# Tuning a minibinder against a bacterial gluconolactonase

The binder covers a surface of bacterial gluconolactonase made mostly of β-strands, where aromatic and aliphatic side chains lie among arginine- and asparagine-bearing patches. All structures and effects described here come from computation, not from experiment.

Target sequence: MVNGRDFAKLEFGVPDGLRVDAKGHVWCSGGEAVHVFHPDGTLLGRIRVPEEVANLCFGGPRGNRLFIAATTSVYAIYVNAKAPS

Starting binder, 64 residues: MISVEIVNKGGKIIQNSTTKDEKPSDEELERIMEEYEEKYPDMDLLILIVEEEGKYKIIFVAFN

Folding the sequences together gives this model.
């Protein structure tokens, strides 16, 4: 899909996994990063990770821990976001 | 090393980080995140807490 009504386009990397948080932001793997999009598809920023990211998920007892599955490692960070209820 | 990169569209960016020696509890992390959200209610926020070498780095970015 090249043009049209796409939600968003990555500037680099190939999307492999994504999660939507409780506020509607989209967190998407691509290259050595997790790309974070506003619900309207606007790219807000990236979490840079030192290797290719394959997948991600929200977890932890409060749902605010982002697990980032990369090439050789799983990174875990706390974020100001959580999975929907 | 994990870091944050913000796409700026000509707006304001407030970026900060601090390091703590001890792992915050889940309740303390929630309070920290709520505190930043209350301080900047009209901006987009990205707050990360990253463990590096036994210390905890809080990366805060507010932008509009």

In the starting model, the binder's first strand pairs with the target backbone at R46 and R48, and its third strand pairs at Y78 and N80. Its helix lies against target Y78 and R62. Every substitution below is in the binder.

## 1. E37→V

Binder E37, in the helix, only grazes target K23 and N80. Honestly, the E37→V mutant looks like a step backward in predicted binding.

Valine makes no lasting target contact, and binder M33, L46 and I47 lose contacts with target V79, W27 and N80, respectively. Valine is a poor helix former, so it may unsettle the surrounding interface.

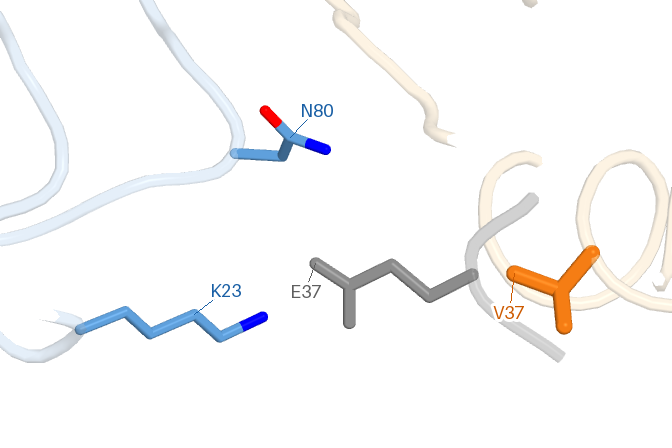
E37→V near target K23 and N80, with the old side chain in gray, the new one in orange and target residues in blue. Here and below, any dashes link polar atoms that lie close in one sampled model; the text goes by what most predictions agree on, which may be fewer bonds.

## 2. E5→W

Binder E5, in the first strand, hydrogen-bonds backbone to backbone with target R46, rests against it, and forms salt bridges to R46 and R48. With E5→W in place, the modelled target is engaged worse than by the starting design.

Tryptophan keeps the backbone bond and lies against R48, but the salt bridges go, and binder L48 loses touch with target I77. The bulky indole may fit poorly between the arginines; how much the lost charge matters is unclear.

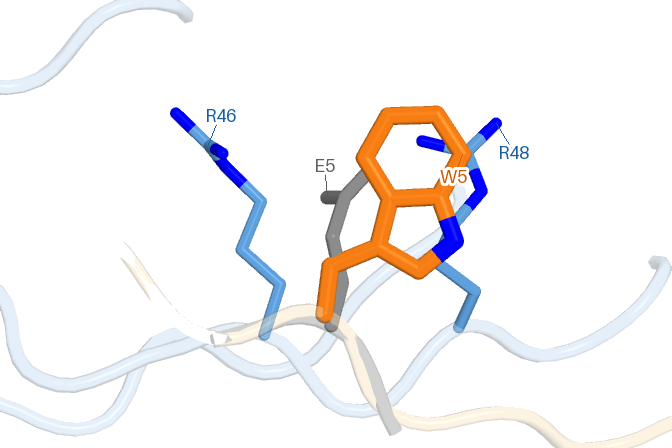
E5→W beside target R46 and R48.

## 3. I2→E

Binder I2 sits in the N-terminal loop, against target Y75. I2→E, compared with the starting design, is predicted to reduce affinity sharply.

The mutant has no reliable bound arrangement, so there are no new contacts to read. A carboxylate probably pays heavily for giving up water in this largely nonpolar corner.

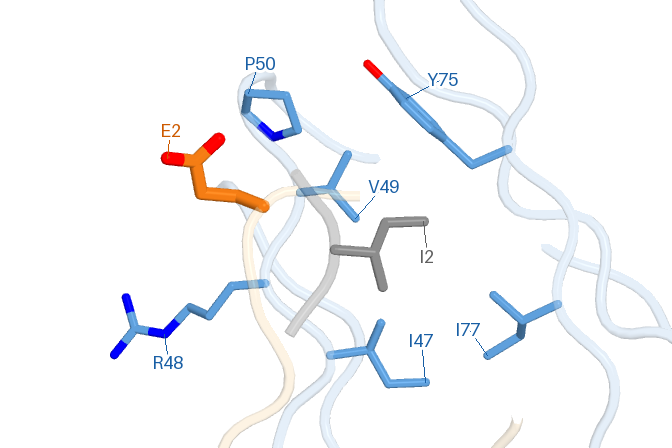
I2→E amid target I47, R48, V49, P50, Y75 and I77.

## 4. L48→K

Binder L48, in the third strand, nestles against target I47 and I77. With L48→K in place, the binder is predicted to underperform the starting design by a wide margin.

The model cannot place this mutant on the target with confidence. The likely problem is a charge pressed against isoleucines that cannot compensate for it.

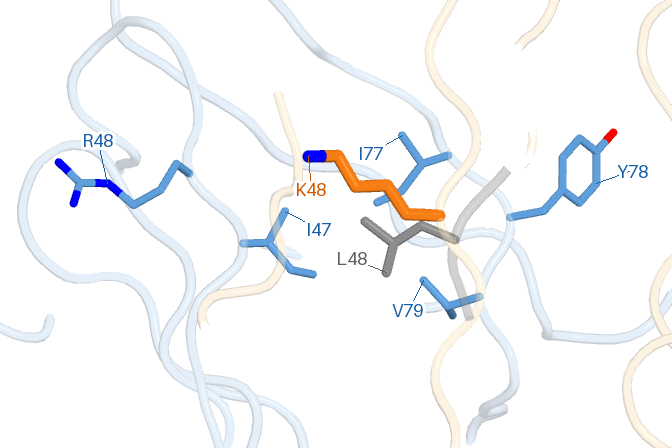
L48→K, with the mutant laid onto the earlier design's pose, near target I47, R48, I77, Y78 and V79.

## 5. I2→V

This substitution shortens binder I2, the loop residue against target Y75, by one carbon. Note on I2→V: predicted binding goes down.

Valine only brushes target I47, R48, V49 and Y75. Taken with the glutamate mutant, this suggests that the position needs both nonpolar character and enough reach.

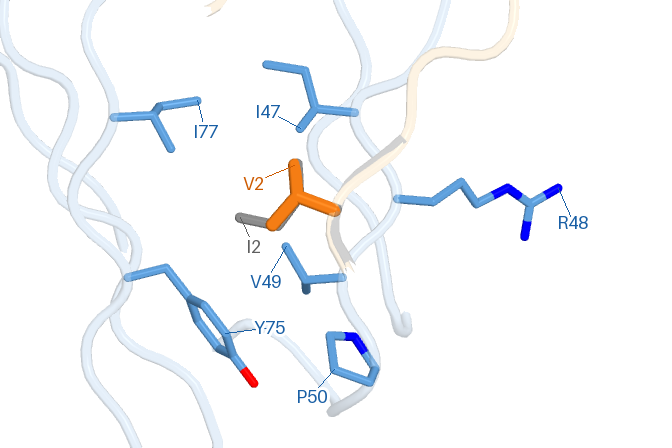
I2→V amid target I47, R48, V49, P50, Y75 and I77.

## 6. E27→Y

Binder E27, early in the helix, forms a salt bridge with target R62. For the modelled complex, E27→Y is an affinity-reducing change.

Tyrosine finds no steady partner, and binder I47 loses its backbone pairing with target N80. Removing an acidic partner for R62 plausibly loosens the helix's hold. The starting design remains the best design so far.

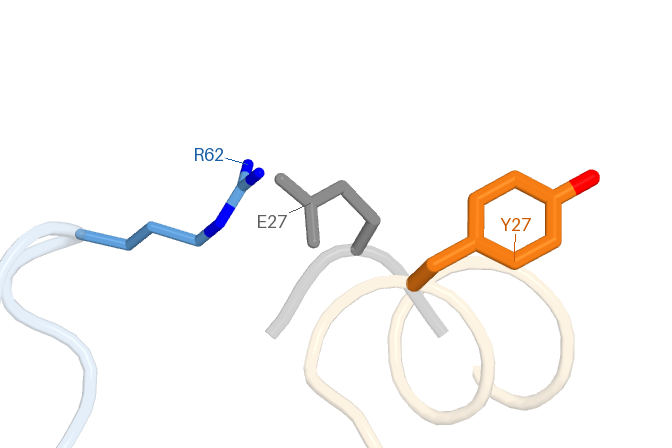
E27→Y near target R62.

## 7. F63→Y

Binder F63, in the fourth strand, leans on target L44. Honestly, the F63→Y mutant looks like a setback for predicted affinity.

Tyrosine hardly reaches that leucine, and binder M33, L46 and V50 lose their contacts with target V79, W27 and I77, respectively. The added hydroxyl may be awkward in this nonpolar spot and nudge the binder's sheet away.

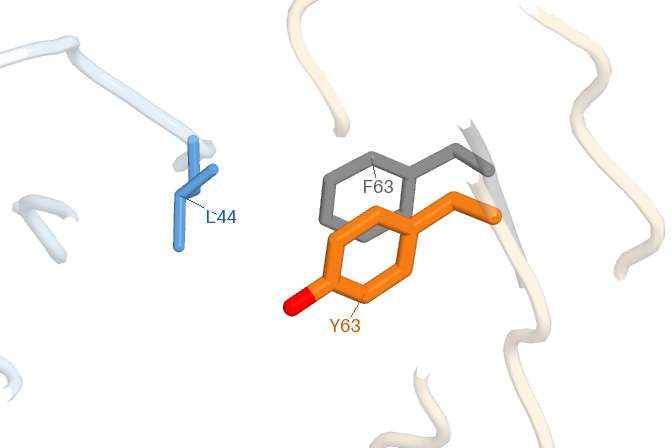
F63→Y beside target L44.

## 8. D44→L

Binder D44, in the third strand, makes only glancing contact with the target's L44. With D44→L in place, the target is predicted to be engaged better than by the best design so far, and the substitution is carried forward.

The new leucine settles against target H25 and W27. Binder I2 gains contacts with target I47 and V49, and binder V7 with target G45, while binder I47 lets go of target N80. Leucine probably covers ring surfaces that aspartate is poorly suited to bury, and the binder appears to reseat as a result.

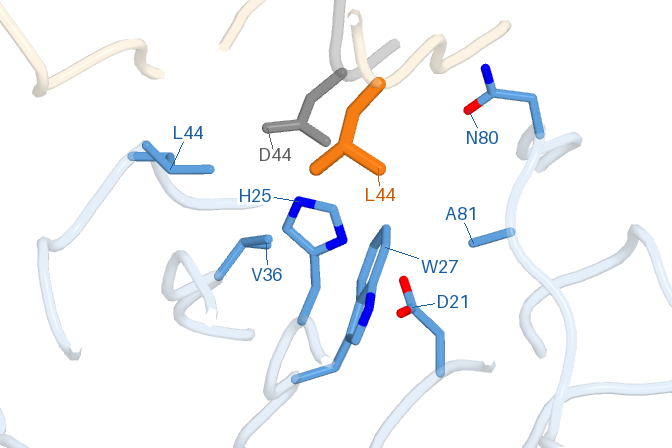
D44→L, with the old binder laid onto the new pose, near target D21, H25, W27, V36, L44, N80 and A81.

## 9. I47→V

Binder I47, in the third strand, now pairs with the backbone of target Y78 and touches its side chain. Its partner at the start was target N80, which suggests that the strand has shifted register. I47→V, compared with the best design so far, is predicted to enhance affinity, and it is kept alongside D44→L.

Valine makes the same contacts, so they do not explain the gain. A smaller side chain that still favors a strand may simply sit more comfortably beside the ring.

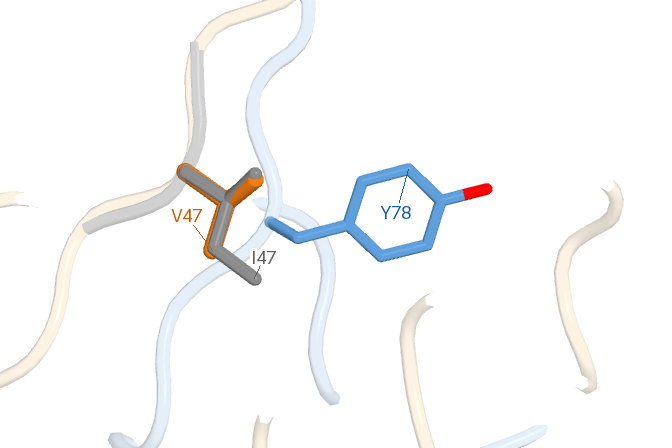
I47→V against target Y78.

## 10. L29→Y

Binder L29 reaches from the helix to target Y78. With L29→Y in place, the binder falls far short of the best design so far in predicted binding.

The new tyrosine still touches Y78, but binder V47 no longer does. The larger ring probably crowds a space that helix and strand must share.

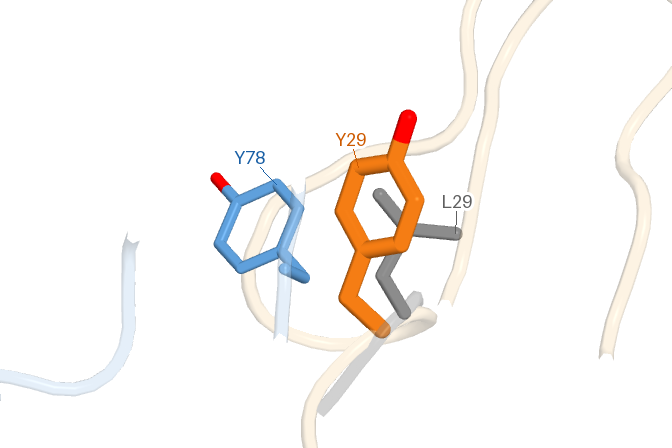
L29→Y against target Y78.

## 11. L44→Q

Binder L44, in the third strand, covers target H25 and W27. Note on L44→Q: predicted binding drops steeply.

Glutamine touches and hydrogen-bonds to H25 but leaves W27. Binder I2 also loses target I47, and new contacts from binder V7, L48 and F63 to target R46, I77 and V36, respectively, do not make up the difference. Since both aspartate and glutamine trail leucine, nonpolar coverage of the tryptophan seems more valuable than a hydrogen bond.

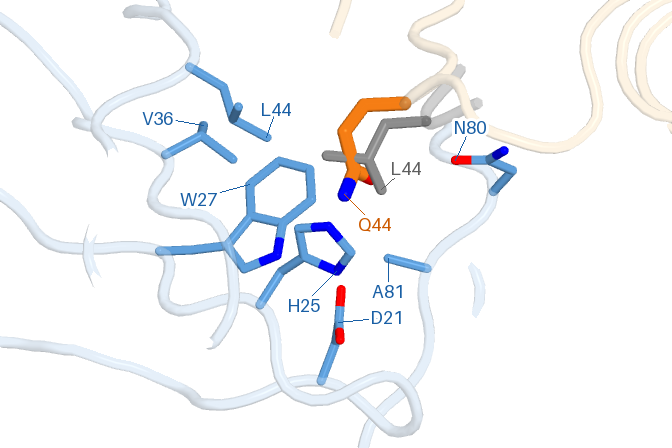
L44→Q near target D21, H25, W27, V36, L44, N80 and A81.

## 12. E5→H

In the best design so far, binder E5 pairs with the backbone of target R46, forms salt bridges to R46 and R48, and rests on R48. For the binder in complex with the target, E5→H is predicted to be affinity-neutral, and it is not adopted.

Histidine keeps the backbone bond and the R48 contact without either salt bridge, while binder I49 picks up target Y78. The charge thus seems dispensable, which points to bulk as the trouble with tryptophan, although that mutant had an earlier background.

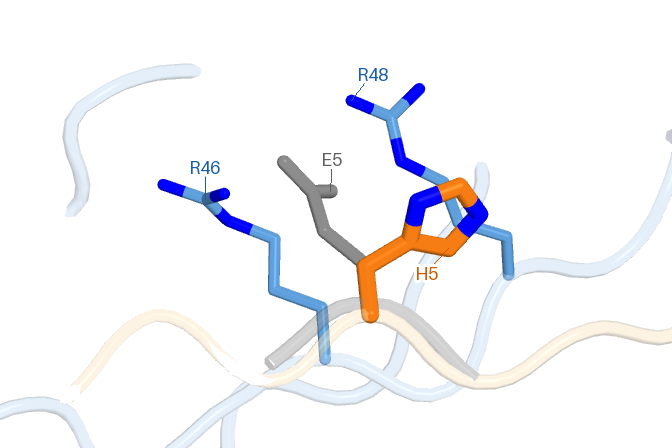
E5→H beside target R46 and R48.

## 13. E5→D

This substitution shortens binder E5, the strand residue bridging target R46 and R48, while keeping its charge. Honestly, the E5→D mutant looks like a wash in predicted affinity, so glutamate stays.

Aspartate retains the backbone bond to R46, along with the contact and salt bridge to R48, but gives up the bridge to R46. Backbone pairing and moderate size appear to matter more here than any particular ion pair.

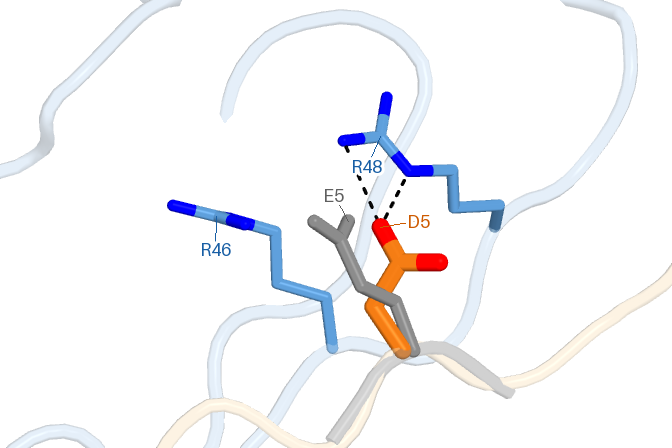
E5→D beside target R46 and R48.

## 14. L48→M

Binder L48, in the third strand, now only skims target I77. With L48→M in place, the target is predicted to be held less well than by the best design so far.

Methionine does reach I77, but binder V47 loses its side-chain contact with target Y78. Like lysine, methionine is long and flexible, and it may support this stretch of strand less well than leucine does.

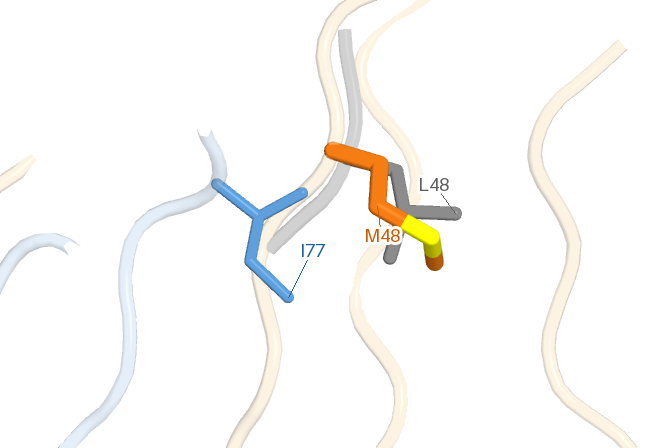
L48→M beside target I77.

## 15. E30→N

Binder E30, in the helix, lies against target R62, forms a salt bridge with it and hydrogen-bonds to target N64. E30→N, compared with the best design so far, is expected to enhance affinity, and it joins D44→L and I47→V.

Asparagine keeps the R62 contact and the N64 hydrogen bond, while binder D26 takes over the salt bridge. A shorter, neutral side chain may free the arginine to pair more favorably on this acid-rich helix.

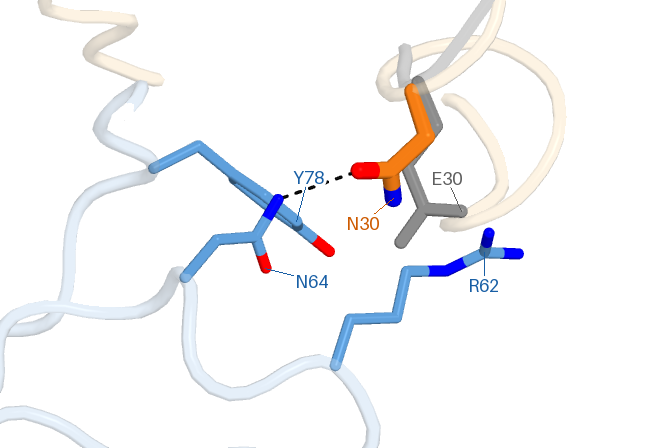
E30→N near target R62, N64 and Y78.

## 16. L45→V

Binder L45, in the third strand, touches target N80 and hydrogen-bonds to it through the backbone. With L45→V in place, the binder is predicted to underperform the best design so far, so leucine stays.

Valine preserves the N80 contacts, but the salt bridge from binder D26 to target R62 disappears, as does the side-chain contact between binder V47 and target Y78. The effect looks indirect, perhaps because leucine helps position the helix against the sheet.

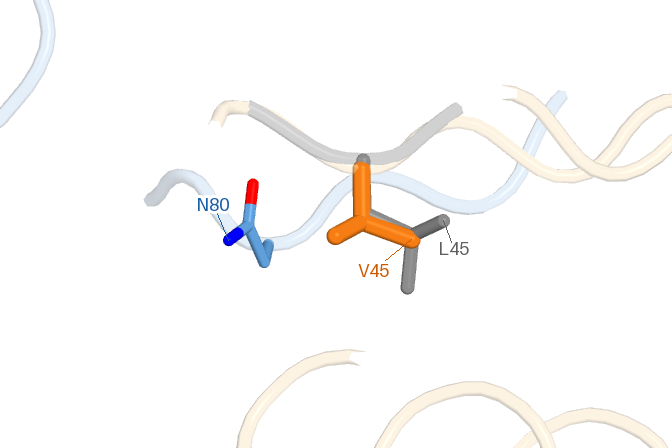
L45→V beside target N80.

## What this target wants from a binder

The best design overall combines D44→L, I47→V and E30→N. It is predicted to bind far better than the starting design, with a confidently modelled interface.

Final binder: MISVEIVNKGGKIIQNSTTKDEKPSDEELNRIMEEYEEKYPDMLLLVLIVEEEGKYKIIFVAFN

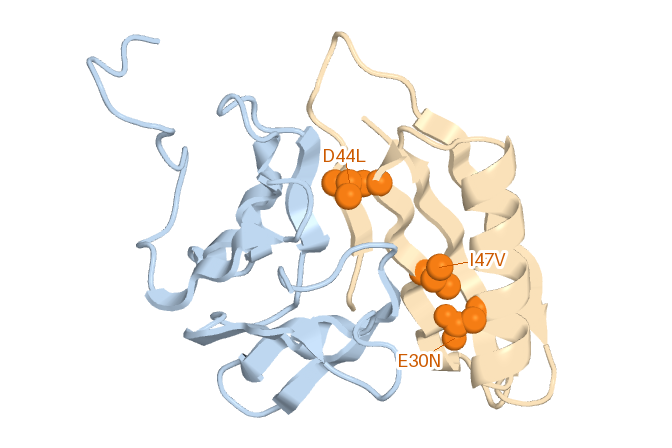
The whole final complex, with the target in pale blue, the binder in pale orange and side chains that differ from the start as orange spheres.

The predictions favor backbone pairing along two stretches of the target. Binder S3, E5, V7 and N8 pair with target R48, R46 and L44, while binder L45 and V47 pair with target N80 and Y78.

Around this framework, they favor closely fitted nonpolar side chains. The binder does best with leucine at 44 over target H25 and W27, isoleucine at 2 against target I47, V49 and Y75, and phenylalanine at 63 on target L44. Target Y78 is best served by a compact valine at binder position 47 and leucine at 29. Leucine is also preferred at binder positions 45 and 48, possibly for structural support.

On the polar side, the models favor asparagine at binder position 30 for target N64, an acid nearby for target R62, and glutamate at 37, which ends up hydrogen-bonded to target N80. Binder position 5 accepts glutamate, aspartate or histidine.

In the binder, the predictions argue against charge at 2 or 48, polar side chains at 44, large rings at 5 or 29, and tyrosine at 27 or 63. They also disfavor trimming 2 or 45 to valine. A new contact is not enough on its own, since glutamine at 44 and methionine at 48 each add one yet weaken predicted binding.